# A minibinder against a DUF86 domain-containing protein

## The starting design

The starting design is a helical minibinder of 89 residues, directed at a DUF86 domain-containing protein from Kosmotogaceae. Every complex described here is modelled, and every binding outcome is a prediction, not a measurement.

Target: MRPDNAEKHIEEILRLIGEIEGFLQGVSFDEFEHKRSINYSVLYALLLIGETVKKIPLSFRAMHPNIPWKEIAGMRDVLIHDYLETDLEIVWKTVQKSLPELKNELSKILNE

Starting binder: SPYEKLGLSDKEANQLLTYLEYKVLKKLGRLTDEDVKEYYSDDIKEDIKKGKEIVEKAEKEGNKELLELIRKVMKKIEEQLKVVKEKQQ

In silico complex, binder last:
């Protein structure tokens, strides 16, 4: 197994989540929906999270089955393919609900 | 490392291990080839390919020591993954 490689990718994901949190500090959904500088930045960071997950080794993912690895890795195909048709309400829900859960789970892995 | 003793570079050992993980996960029904295509990086796909070539070379050349290490590593991977699932029914 190669735990050091997985650890650096997990740290990168956590850093990117922190960037998204920073982009959205004090930001309402109305602002997010209407400010391209904000929603493009969030969309790009989500793309990078998905790409980073694709680099995480097979057995590492298998040892943490409570993390939705495939759903996260698949975000790139949705965001790249349909960026003009992306539903920003769905993106907002993802950031507000799913990212905090992912952050908590990844933080636990790094503290083990 | 046991891989170095058997003539494998660190890169080759990584590629071999990646392939063995892939084989075990497929055997356990926890990975499909579609999953690899859609949800893994090109580097991991290449490592699987090169790892397969390492096993095939060992088989062709009758490299009994490497084949025994491969068998032991696959058994260890499978046991670790089954223990994770065993008590959560």
């Amino acid at each position: 197994m190669r735990p050091d490689n997985a650890e650096k990718h997990i740290e990168e994901i956590l850093r990117l989540i922190g960037e998204i949190e920073g982009f959205l500090q004090g930001v309402s959904f109305d602002e997010f929906e209407h400010k391209r500088s904000i929603n493009y930045s969030v969309l790009y960071a989500l793309l990078l999270i998905g790409e980073t997950v694709k680099k995480i080794p097979l057995s590492f993912r298998a040892m943490h089955p409570n993390i939705p690895w495939k759903e996260i890795a698949g975000m790139r195909d949705v965001l790249i393919h349909d960026y003009l048709e992306t539903d920003l309400e769905i993106v907002w829900k993802t950031v507000q609900k799913s990212l905090p859960e992912l952050k908590n789970e990844l933080s636990k892995i790094l503290n083990e | 490392s046991p891989y170095e003793k058997l003539g494998l570079s660190d890169k080759e050992a990584n590629q071999l291990l990646t392939y063995l993980e892939y084989k075990v996960l497929k055997k356990l029904g926890r990975l499909t080839d579609e999953d690899v295509k859609e949800y893994y990086s090109d580097d991991i796909k290449e490592d699987i390919k090169k790892g397969k070539e390492i096993v095939e070379k060992a088989e062709k050349e009758g490299n009994k020591e490497l084949l025994e290490l491969i068998r032991k590593v696959m058994k260890k991977i499978e046991e670790q993954l089954k223990v994770v699932k065993e008590k959560q029914q």

The binder's second helix lies against target M1, R2, L58 and S59. Its third helix meets target R61, K70, A73 and G74, and the following loop and fourth helix cover target K54, K55, L58 and R61. The fifth helix rests on target A62 and M63.

Each mutant carries one binder mutation and is compared with the current lead, initially the starting design.

## V73I

Binder V73, in the fifth helix, has no stable contact with the target. For the V73I mutant, the interface is predicted to bind far worse, and no reliable complex emerges. Target contacts cannot explain this, though the extra methyl group may disturb the binder's own packing.

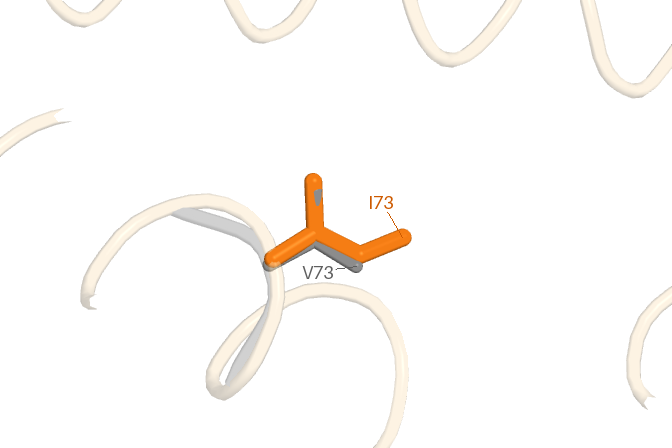
V73I overlaid on the earlier pose with no target residue in range; close-ups show old side chains in gray, new ones in orange and target residues in blue. Only one of the repeated predictions is pictured each time, with dashes for its possible hydrogen bonds; the text goes by what most predictions agree on, which may be fewer bonds.

## I44V

Binder I44, in the fourth helix, rests against target K55. With I44V, the modelled association seems to deteriorate sharply, leaving the binder's placement uncertain. Valine is one carbon smaller and may fail to reach the nonpolar stem of the lysine.

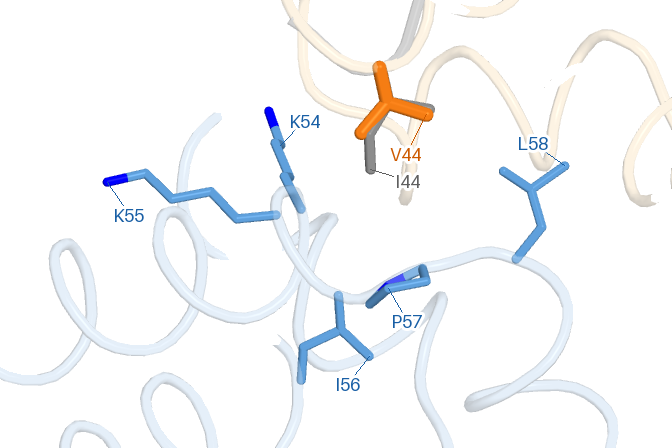
I44V overlaid on the earlier pose, with target K54 through L58.

## L17I

Binder L17, in the second helix, touches target M1. The binder with L17I roughly matches the current lead in predicted binding and is not retained. Isoleucine leans on target R2 instead, suggesting that either neighbor serves about equally well.

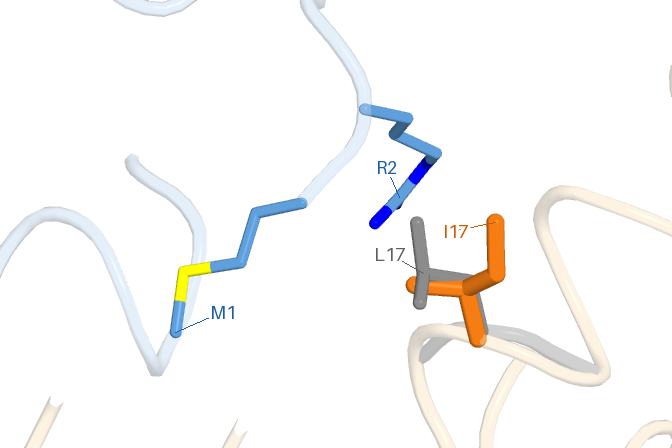
L17I with target M1 and R2.

## N14D

Binder N14, in the same helix, lies against target R2 and hydrogen-bonds to it. For N14D, predicted binding is essentially steady, so the lead is unchanged. Aspartate forms a salt bridge with R2, while binder L17 loses target M1. Any benefit of the charge pair may be offset by that loss or by the cost of shedding water.

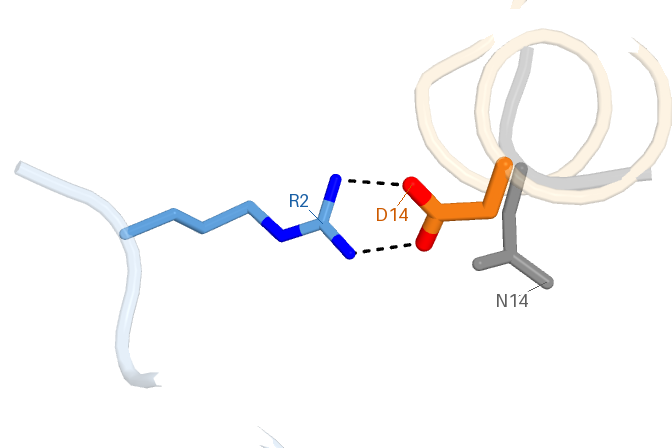
N14D with target R2.

## Y40N

Binder Y40, in the loop after the third helix, nestles against target L58 and R61. The predicted consequence of Y40N is greatly weakened binding, without a dependable pose. Short, polar asparagine probably cannot replace the broad surface that the ring offers to the leucine and the arginine stem.

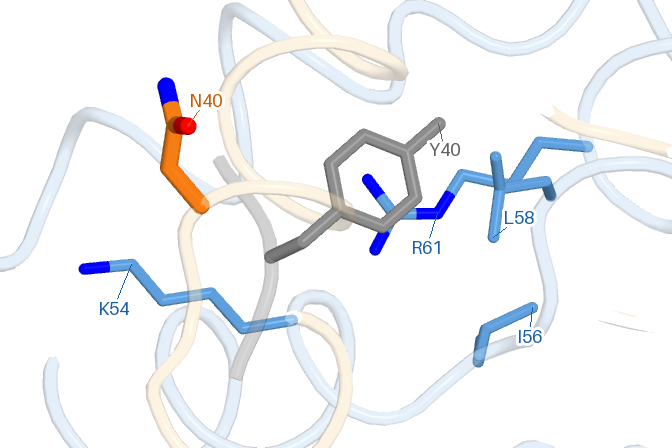
Y40N overlaid on the earlier pose, with target K54, I56, L58 and R61.

## Y40R

Arginine next replaces the same tyrosine beside target L58 and R61. Judged against the current lead, Y40R confers much diminished binding in the model, and its position on the target is unresolved. Length alone apparently cannot substitute for the ring, and a positive charge may be unwelcome near target K54 and R61.

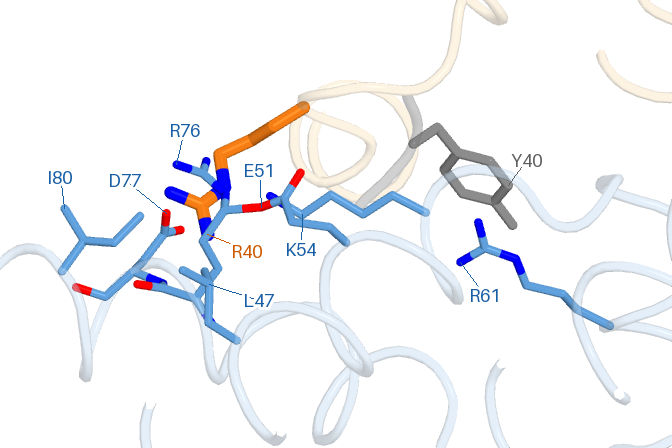
Y40R overlaid on the earlier pose, with nearby target residues including E51, K54, R61 and D77.

## I44L

Binder I44, the partner of target K55, now becomes its isomer leucine. For the I44L mutant, the interface is expected to bind far worse, and the modelled arrangement is unreliable. Since leucine preserves volume and valine preserves branching near the backbone, the site appears to need both features of isoleucine.

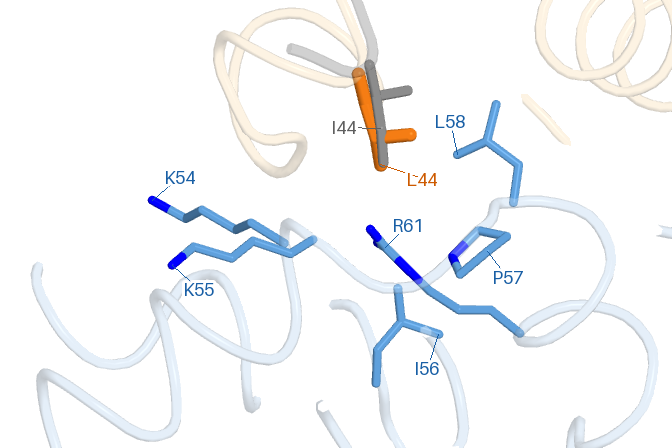
I44L with target K54 through L58 and R61.

## N14L

Leucine replaces binder N14, which hydrogen-bonds to target R2. With N14L, the predicted association seems to deteriorate severely, and no convincing complex forms. Leucine is similar in size but cannot accept a hydrogen bond, so the position may favor the polar oxygen that asparagine and aspartate share.

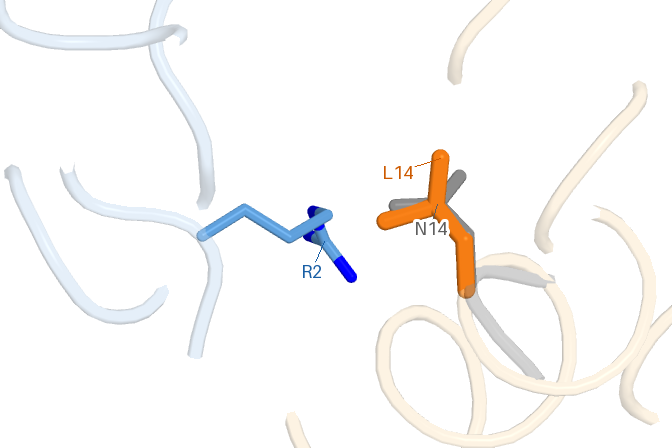
N14L overlaid on the earlier pose, with target R2.

## N14R

The same asparagine facing target R2 becomes arginine. The binder with N14R is predicted to underperform the current lead by a wide margin and finds no well-defined pose. A long cation opposite another arginine plausibly brings repulsion and crowding, and it also lacks the accepting oxygen.

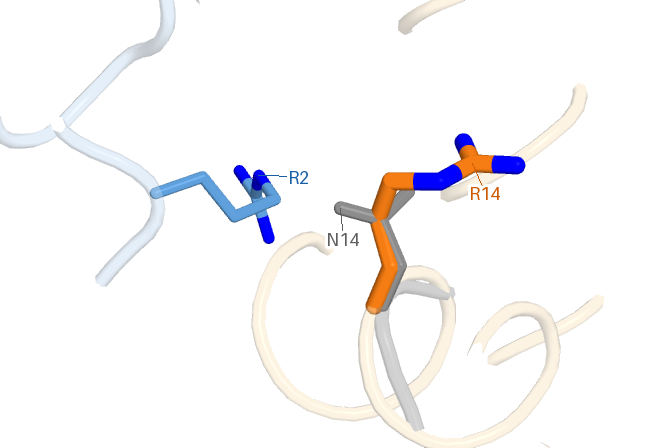
N14R overlaid on the earlier pose, with target R2.

## Y40E

Glutamate takes the place of binder Y40 against target L58 and R61. For Y40E, computed binding is far lower, with no trustworthy docking. Although an acid could in principle pair with R61, both charges now fare poorly here, which points to packing as the likelier requirement.

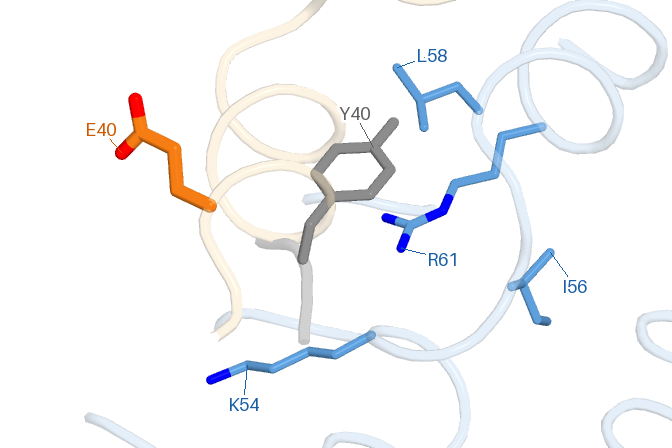
Y40E overlaid on the earlier pose, with target K54, I56, L58 and R61.

## L17H

Histidine replaces binder L17, the contact for target M1. The predicted consequence of L17H is broadly preserved binding, and the lead stands. Histidine makes no lasting target contact, and target R2 loses its hydrogen bonds to binder N14 and T18 and its salt bridge to binder E21. The target's N-terminus thus appears dispensable, so a lost R2 bond alone is unlikely to explain N14L and N14R.

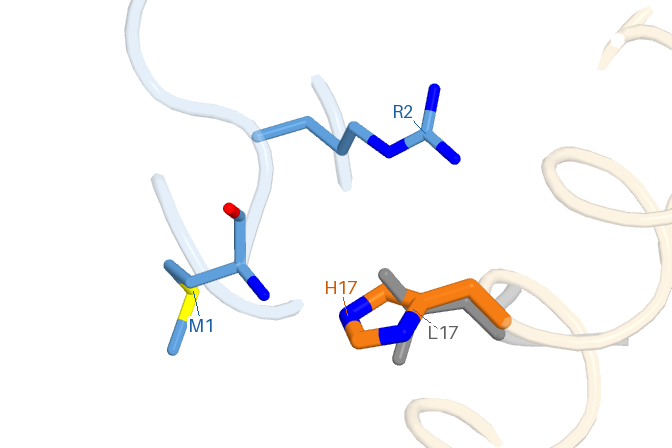
L17H with target M1 and R2.

## D35W

Binder D35, in the third helix, lies against target K70 and forms a salt bridge with it. Judged against the current lead, D35W confers greatly diminished predicted binding, and the pose becomes uncertain. Tryptophan removes the complementary charge and adds considerable bulk; either could be responsible.

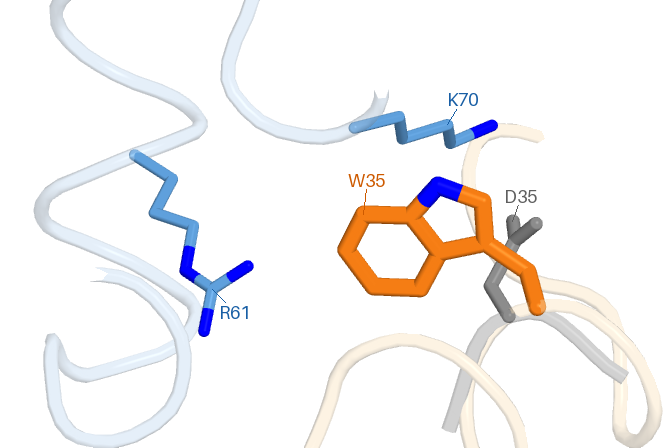
D35W overlaid on the earlier pose, with target R61 and K70.

## Q80E

Binder Q80, in the fifth helix, only grazes target M1 and M63. For the Q80E mutant, the interface is predicted to bind better, and this design becomes the current lead. Glutamate merely brushes M63, and binder L17 loses target M1, so direct contacts do not explain the gain. The negative charge might suit the largely basic target site or stabilize the binder's helix.

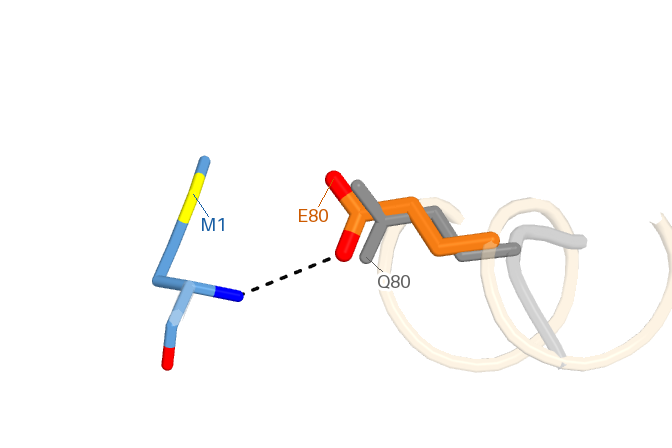
Q80E with target M1.

## Y40L

On the Q80E background, leucine replaces binder Y40 beside target L58 and R61. With Y40L, the modelled association seems to deteriorate drastically, yielding no credible placement. Hydrophobicity alone appears insufficient, perhaps because branched leucine lacks the reach and flat face of tyrosine.

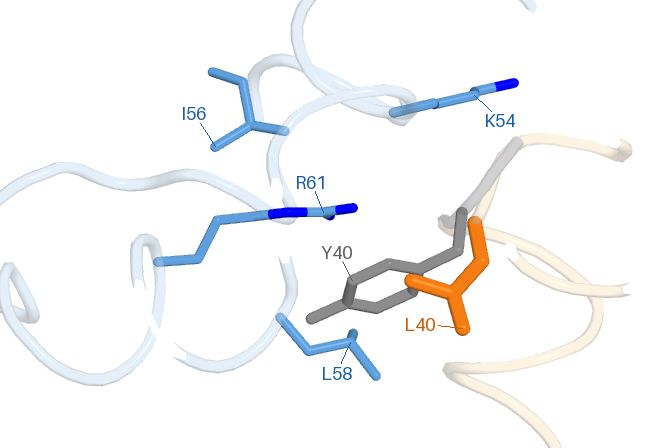
Y40L with target K54, I56, L58 and R61.

## E21W

In the current lead, binder E21 in the second helix touches target S59 and hydrogen-bonds to it. The binder with E21W is predicted to outbind that design, making Q80E+E21W the new lead. Tryptophan gives up the hydrogen bond but spreads across target S59, A62 and M63. Binder I48 also gains contact with target L58, and binder E80 settles against target M63. The indole probably covers this mostly nonpolar patch better than a carboxylate can, and may help seat the neighboring helices.

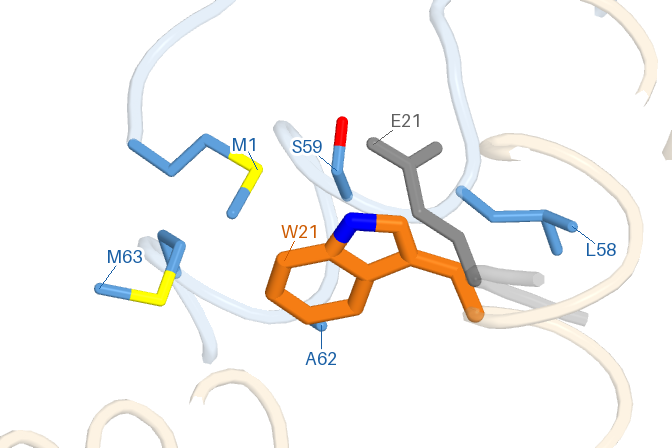
E21W with target M1, L58, S59, A62 and M63.

## K64E

Binder K64, in the fifth helix, makes no persistent target contact. For K64E, predicted binding is about level, and the mutation is not kept. Glutamate likewise stays clear of the target. Added negative charge is therefore not helpful everywhere, suggesting that the effect of Q80E depends on its location.

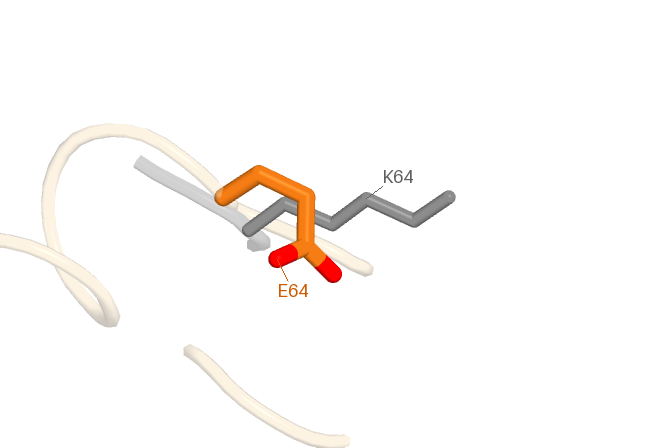
K64E, with no target residue close enough to be drawn.

## Y40M

Methionine replaces binder Y40 at target L58 and R61. The predicted consequence of Y40M is weakened binding, so tyrosine stays. Methionine keeps both contacts, and its flexible chain may partly imitate the ring. The loss is milder than for the other replacements, but only this one is tested alongside W21, which could cushion it.

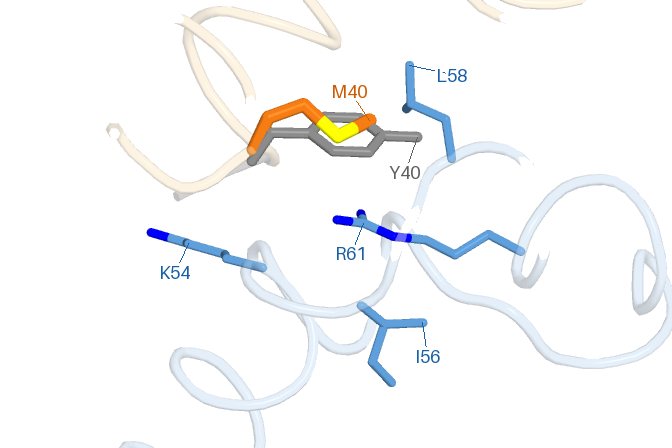
Y40M with target K54, I56, L58 and R61.

## Y22F

Binder Y22, in the second helix, has only a glancing contact with target L58. Judged against the current lead, Y22F confers much diminished binding in the prediction, with no reliable complex. So faint a contact does not account for the loss. The missing hydroxyl may instead support the binder's own structure.

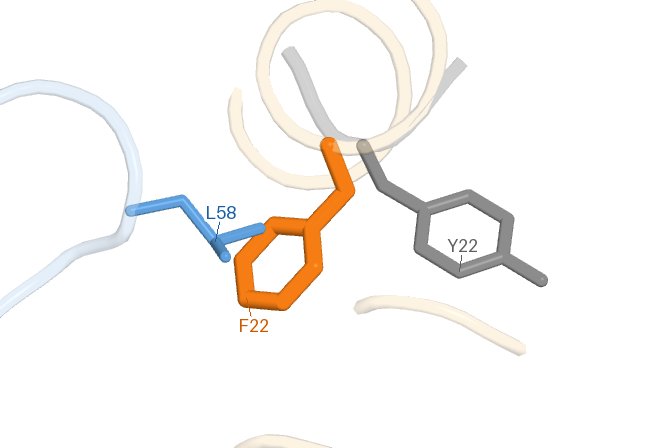
Y22F overlaid on the earlier pose, with target L58.

## V24I

Binder V24, also in the second helix, does not consistently reach the target. For the V24I mutant, the interface is predicted to bind much as before, and the lead is unchanged. Isoleucine makes no regular target contact either, and this position seems to have room for the extra methyl group.

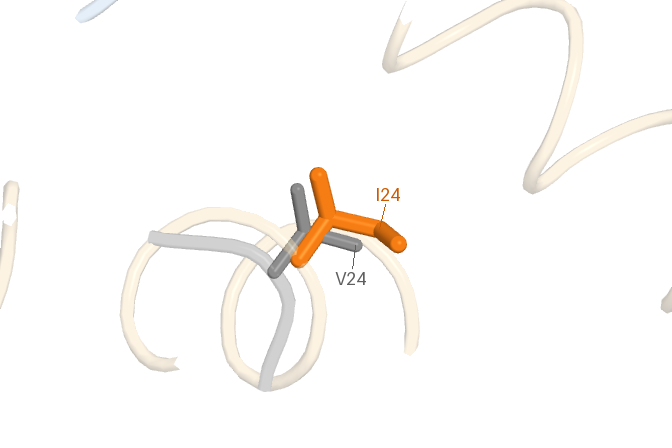
V24I, with no target residue close enough to be drawn.

## The resulting design

The best design overall is Q80E+E21W. It is predicted to bind far better than the starting design, with a confidently modelled interface.

Final binder: SPYEKLGLSDKEANQLLTYLWYKVLKKLGRLTDEDVKEYYSDDIKEDIKKGKEIVEKAEKEGNKELLELIRKVMKKIEEELKVVKEKQQ

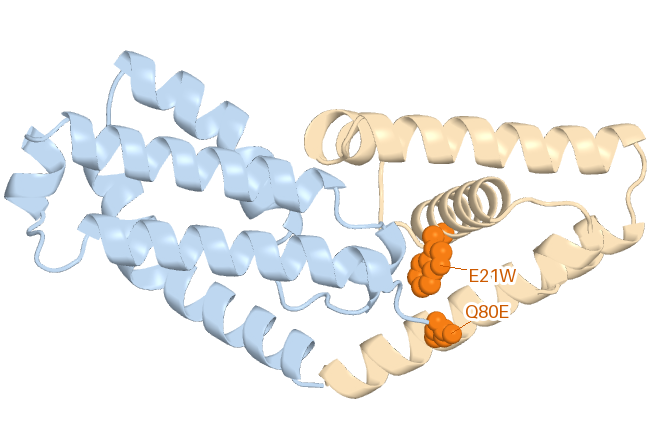
The final complex, with the target in pale blue, the binder in pale orange and the side chains changed by Q80E+E21W as orange spheres.

## What the target favors

The predictions favor an interface centered on target K54 through P65 and extending to K70, A73 and G74. The preferred side chains are tyrosine at binder position 40 against target L58 and R61, isoleucine at 44 against target K55, and tryptophan at 21 over target S59, A62 and M63. Aspartate at binder position 35 complements target K70, and glutamate is preferred to glutamine at 80, although the reason is unclear.

Other contacts are present but untested by mutation. Binder L25, L31 and I48 surround target L58, while binder L81, V84 and Q88 follow target A62, M63 and P65. The backbones of binder Y39 and S41 hydrogen-bond to target R61 and K54, respectively, and Y39 also covers target K70, A73 and G74. Binder E38 remains near the like charge of target D77.

Target M1 and R2 drop out of the final interface, and binder positions 17, 24 and 64 tolerate the changes tried. Position 14 nevertheless favors asparagine or aspartate over leucine or arginine on the starting background. The predictions argue against replacing binder Y40, reshaping I44 or putting tryptophan at 35. They also favor keeping binder Y22 and V73, where even conservative mutations are costly despite little or no contact with the target.